Mutations in a minibinder designed against HypA

The target was the archaeal hydrogenase maturation factor HypA.

Target sequence: MHEWALAKGVISTALEVAEEKGATGIEKINIKIGSLQDVERDIFEYALGEISSGTLAEGSEMNIETVTAELECRVCGEEWEFDESKEELDEEETESIHFIPDLAHSYIRCPNCSSPDFKIEKGRGVWLDSVELRSDDSGS

Starting binder sequence: GRETVNLPNRPIPFPGEQYEVVWRRNKNGRLVPVIMKKGEGEATEEDIREALREYYDDPDQQERVFEAIRRKIWEAQQ

A model of the two together, with the target as the first chain:
Amino acid sequence: MHEWALAKGVISTALEVAEEKGATGIEKINIKIGSLQDVERDIFEYALGEISSGTLAEGSEMNIETVTAELECRVCGEEWEFDESKEELDEEETESIHFIPDLAHSYIRCPNCSSPDFKIEKGRGVWLDSVELRSDDSGS
Amino acid sequence: GRETVNLPNRPIPFPGEQYEVVWRRNKNGRLVPVIMKKGEGEATEEDIREALREYYDDPDQQERVFEAIRRKIWEAQQ
């Protein structure tokens, strides 16, 4: 469900962009996935293929890059990565953050000053980074 | 011809976005975390159980994740 809803959003957005530009095809779709979301790659890729079938996105090259979540303490300015904090969490705590990312503030503390008041930079969410479109711009 | 369209920071919506965690003082003066459901107020245990059923197919995983949340959120409020 989670991977399918996200894949549908990606394909719908790519198709909207193609329509706005008057494109006749989609060559590439470049996607970024934040590590806080922990999307199952194989399921997501399968969903992309199924949802794109019969659309302009069918047969496009789909590139997926994972972006590591970076955290910055609002109190002391310490910067660290989610993967460093993840080492101190059990599987269920980690899964709860994948489920509701804002729960990170309940489990994770700044490694320097122990504050739960930090911001999450990069690595939150899934987004469509770019689309490479094809147009029939030559009649010859 | 080919054209690359860059779409900076156009996020794809997902179900976890409807929840946020805020910090409030309890009657003892301590800051405790509270899960809020956007537009509806404080999330209930049933809200979270419903969302877990939509997110996970495995009931054992649903229960394990729910217990992790309950431990950190609702037990912290006591």

All structures and binding effects described here were computed, not measured.

The first trial introduced Y19R and L52R into the binder, and the complex was predicted to form far less readily. Y19, on the second strand, had rested against target I100, and L52, on the first helix, against target F99. The variant could not be placed reliably on the target. Charged side chains probably suited this hydrophobic patch poorly, although neither mutation was tested alone.

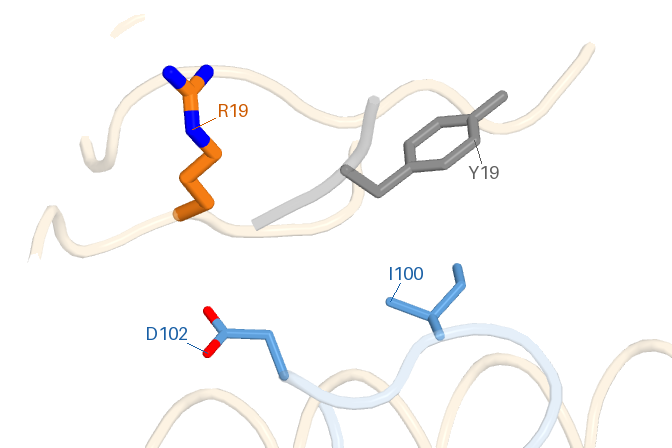
Y19R overlaid on the earlier pose near target I100 and D102, with the old side chain gray, the new one orange and target residues blue. Each close-up shows one of several predicted models, with close polar atoms joined by dashes; a bond that most other predictions lack is treated as absent in the text.

The E3Y, Y19V and I69W variant was computed to be strongly detrimental, and its pose was also uncertain. E3 had formed a salt bridge with target K21, and I69, on the second helix, had fitted against target S96, F99 and L103. Losing the charge, shortening residue 19 or crowding the helix contact could each have contributed.

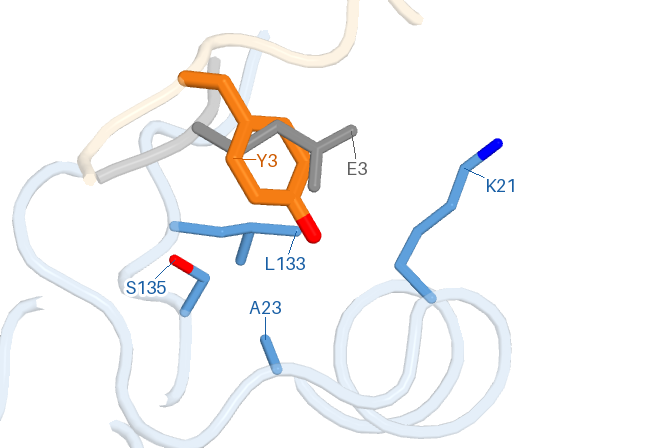
E3Y with target K21, A23, L133 and S135.

With F14Y, I35Y and E54S present, the binder's predicted hold loosened. Loop residue F14 had contacted target Q37 and P101, I35 on the third strand had met target L103, and E54 had only grazed target M1. No dependable pose emerged, so the cause remained unresolved.

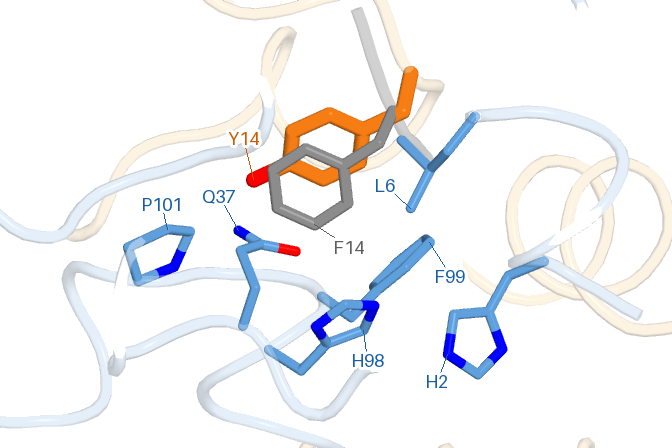
F14Y with target H2, L6, Q37, H98, F99 and P101.

Upon mutation to Y55V and I69K, the complex was predicted to form less readily. V55, on the first helix, still touched target H2 and F99. K69 kept target L103 but exchanged S96 and F99 for I100, while binder F14 lost its contacts. A charge in this nonpolar cluster was a plausible cost, as was the smaller residue at 55.

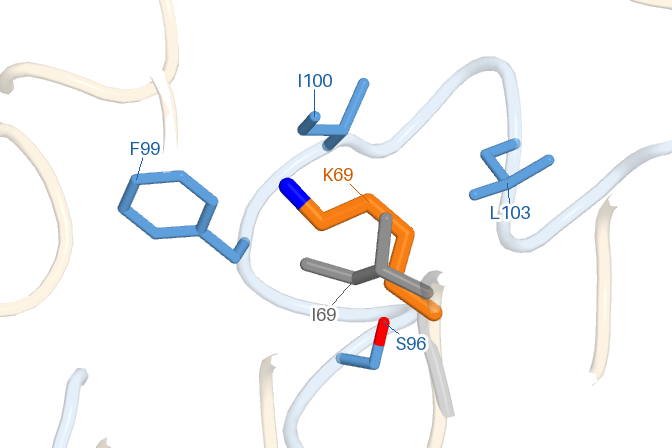
I69K with target S96, F99, I100 and L103, the old binder overlaid on the new pose.

Y55F alone was computed to be inconsequential, leaving the starting design as the incumbent. The ring retained target H2 and F99 and also reached D38 and H98. The tyrosine hydroxyl therefore appeared dispensable in this background.

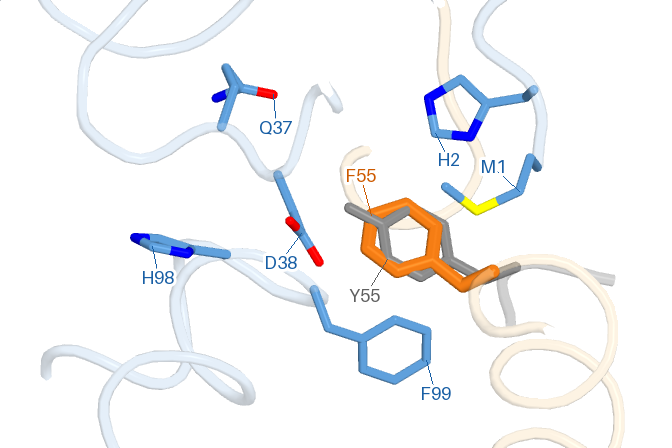
Y55F with target M1, H2, Q37, D38, H98 and F99.

With G1R and L52M, the predicted hold stayed about the same, and neither was kept. R1 preserved the backbone pairing with target S135 but lost a hydrogen bond to D137. M52 contacted target F99 as leucine had, suggesting that this site tolerated another flexible hydrophobic residue.

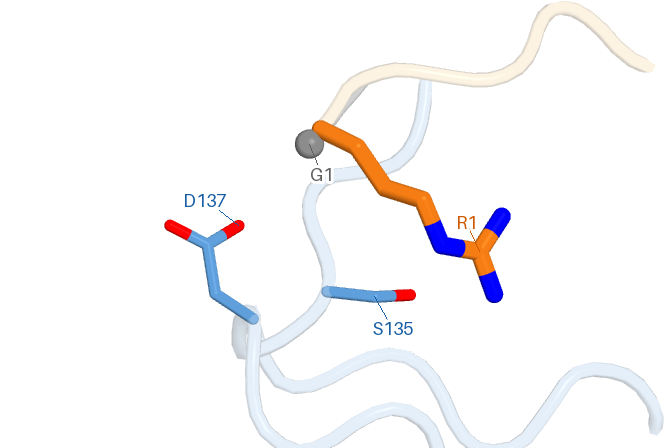
G1R with target S135 and D137.

After G16M and E20Y, the complex was expected to form about as readily, and the incumbent stood. Loop residue M16 made fuller contact with target F99 than glycine had, while Y20, like the glutamate, only brushed target D102. The added hydrophobic contact brought no evident gain.

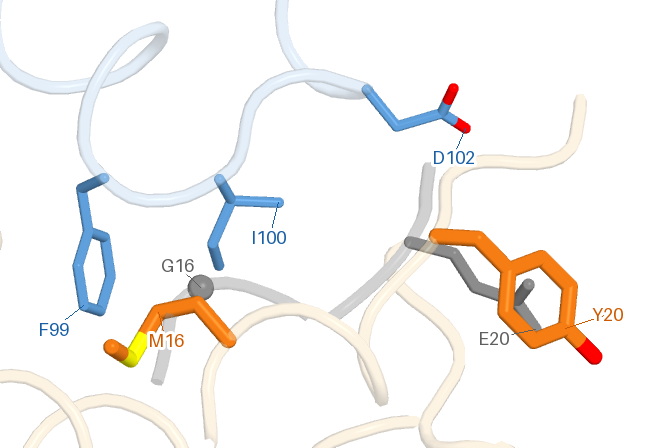
G16M and E20Y with target F99, I100 and D102.

The N6R and N9K variant was computed to be beneficial and became the incumbent. Residue 6, on the first strand, remained marginal to target D129 and S130. In the following loop, N9 had lacked a stable contact, whereas K9 lay against target W127 and hydrogen-bonded to the backbone of R124. Lysine's long aliphatic stem and terminal amine suited both roles, making it the likelier contributor, though it was not isolated. The gain came even as binder R10 lost its salt bridge to target E16.

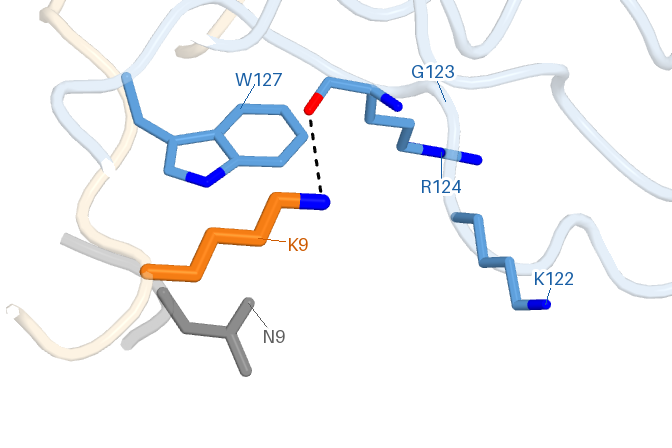
N9K with target K122, G123, R124 and W127.

With R10Q, W23F and D60E added, the predicted hold tightened, and all three were carried forward. Q10 stayed peripheral, and residue 60 made no lasting target contact in either form. F23, on the second strand, kept tryptophan's contact with target P116 and added H105, while binder P33 gained target S106. The smaller ring may have seated this sheet better, but the credit could not be divided.

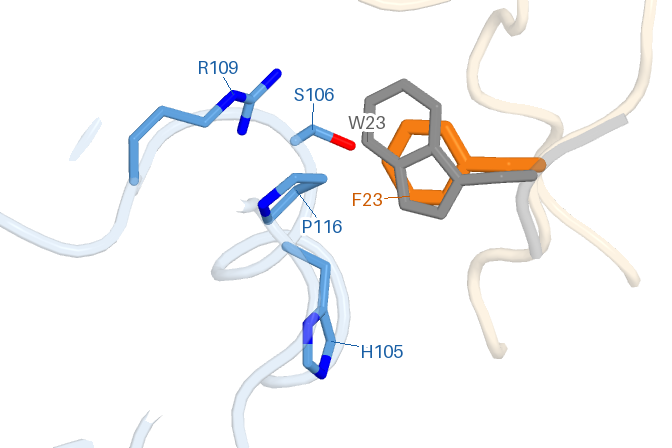
W23F with target H105, S106, R109 and P116.

Upon introduction of Y56V and R64Q, the complex was predicted to form far less readily. Y56, just after the first helix, had hydrogen-bonded to the side chain and backbone of target E95, whereas valine made no persistent contact. Q64, on the second helix, still touched target E92 but could not form arginine's salt bridge. Losing these polar anchors on an acidic target helix probably explained the decline.

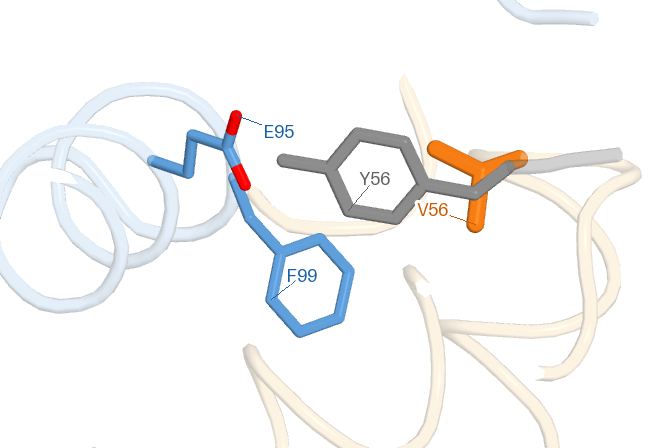
Y56V with target E95 and F99.

The computed effect of E3H, L52I and Y55R was strongly detrimental. H3 kept its backbone pairing with target L133 but lost the salt bridge to K21, and I52 still met target F99. In the incumbent, Y55 had hydrogen-bonded to target H2, Q37 and H98. R55 gave up those bonds and formed salt bridges with target E3 and D38, while binder A51 lost contact with target F99. The new charge pairs evidently did not offset the combined losses.

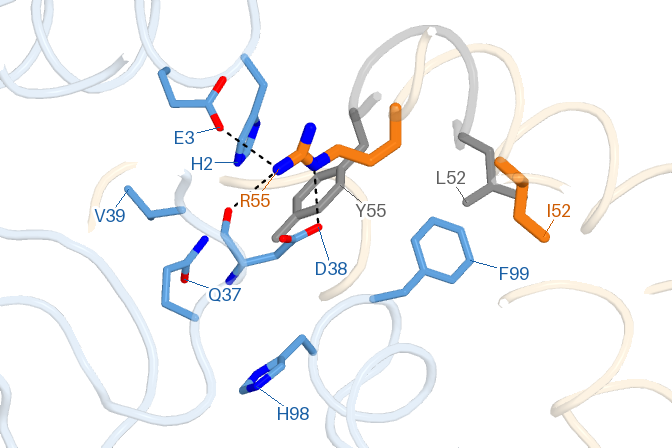
Y55R and L52I with target H2, E3, Q37, D38, V39, H98 and F99.

With I12W and Y19F, the predicted hold loosened. F19 retained target I100. Loop residue I12 had nestled against target L6, G9 and V10, with a backbone hydrogen bond to V126. W12 spread onto target T13, W127 and L128 but lost L6 and that backbone bond. Its bulk may have displaced the loop, although the missing hydroxyl at 19 could also have mattered.

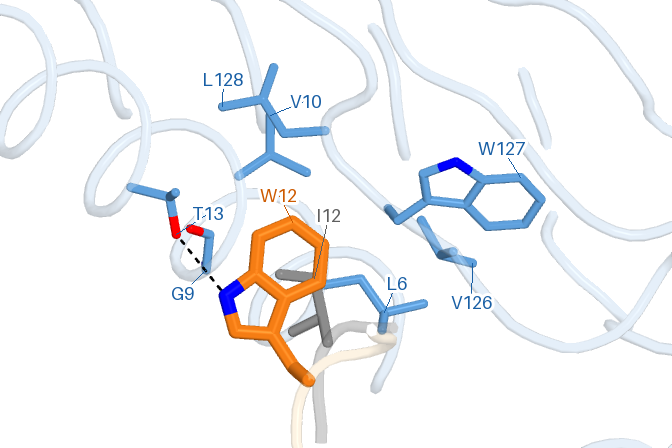
I12W with target L6, G9, V10, T13, V126, W127 and L128.

After the single mutation E17T, the complex was expected to form less readily. Neither side chain at this loop position engaged the target consistently, and the contacts did not explain the result.

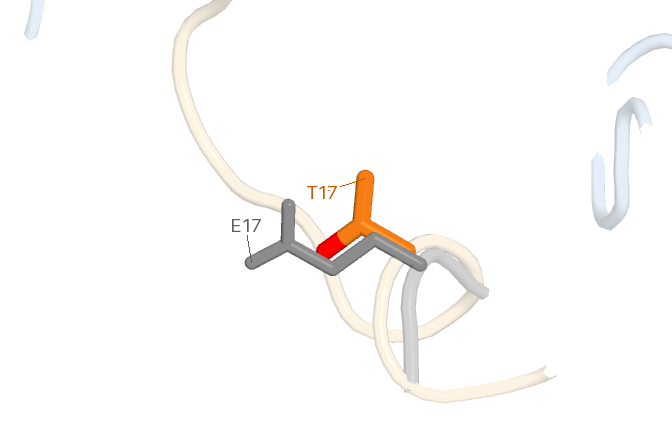
E17T, with no target residue close enough to be drawn.

F14T was computed to be beneficial and gave the next incumbent. Phenylalanine had lain against target Q37 and P101, whereas threonine only skimmed L6 and Q37. Because this lone mutation reduced contact, a small polar residue may have relieved crowding or favored the loop's bound shape.

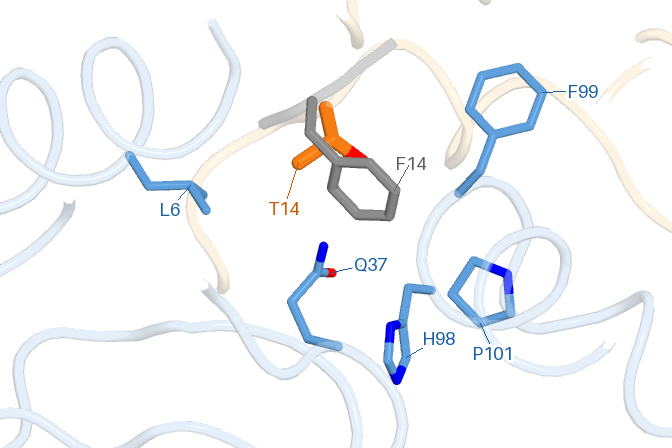
F14T with target L6, Q37, H98, F99 and P101.

With I48Q, the predicted hold loosened sharply. I48, on the first helix, had only light contact with target F99 and I100, and glutamine still grazed F99. However, binder Y56 lost its hydrogen bonds to target E95, and binder R64 lost its salt bridge to target E92, although R71 gained one there. Isoleucine probably supported the helix packing that positioned those anchors.

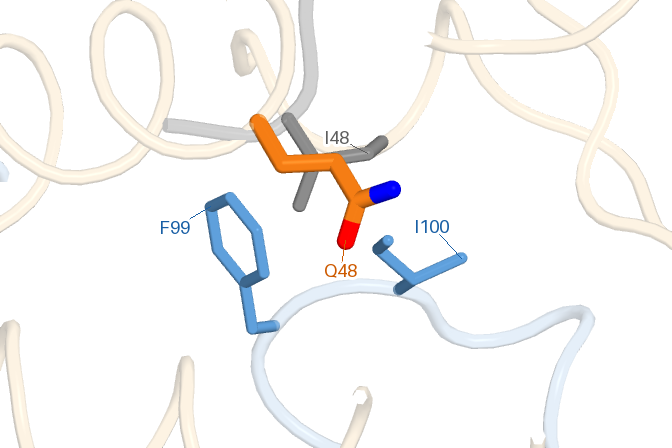
I48Q with target F99 and I100.

Upon mutation to T14Y and I35L, the complex was predicted to form less readily. Y14 restored an aromatic contact with target P101, and L35 shifted from target L103 to I100. Binder Y55 also lost its hydrogen bonds to target Q37 and H98. This was consistent with a ring being unfavorable at 14, but both tyrosine variants at that position also altered I35.

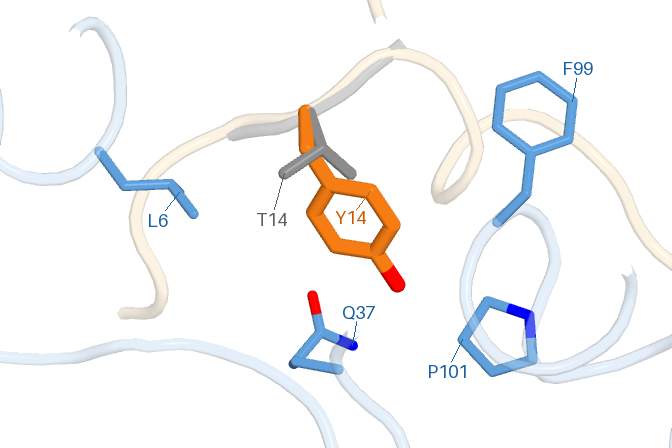
T14Y with target L6, Q37, F99 and P101.

The best design carried N6R, N9K, R10Q, F14T, W23F and D60E. It was predicted to bind far better than the starting design, with a confidently modelled interface.

Final binder sequence: GRETVRLPKQPIPTPGEQYEVVFRRNKNGRLVPVIMKKGEGEATEEDIREALREYYDDPEQQERVFEAIRRKIWEAQQ

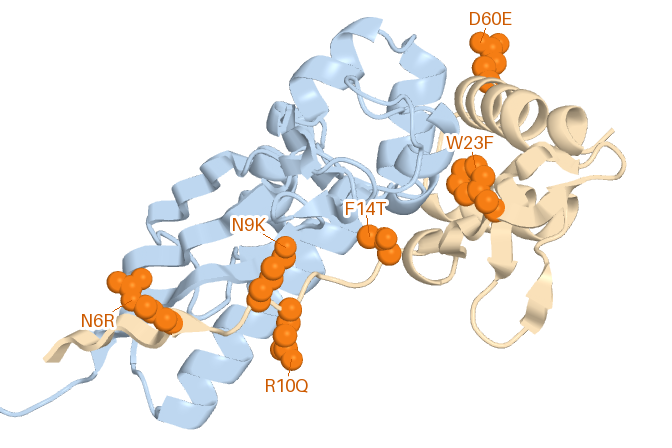
The final complex, with the target pale blue, the binder pale orange and side chains that differ from the start as orange spheres.

The predictions favored a first strand paired with the backbone of target D129 to S135, with binder V5 and L7 against target V17 and an acidic residue at binder position 3 facing target K21. The following loop fared best with lysine at 9 beside target W127, a compact hydrophobic residue at 12 and a small polar one at 14. Target F99, I100 and L103 were best covered by nonpolar or aromatic side chains at binder positions 19, 21, 35, 52, 55 and 69, apparently supported by I48. Binder F23 met target H105 and P116, while the hydroxyl of Y56 and the charge of R64 matched target E95 and E92.

The predictions argued against charges around the hydrophobic patch, large rings at 12 or 14, a polar residue at 48 and removal of the polar anchors, though most of this evidence came from combined mutations. Additional contacts alone did not reliably improve predicted binding.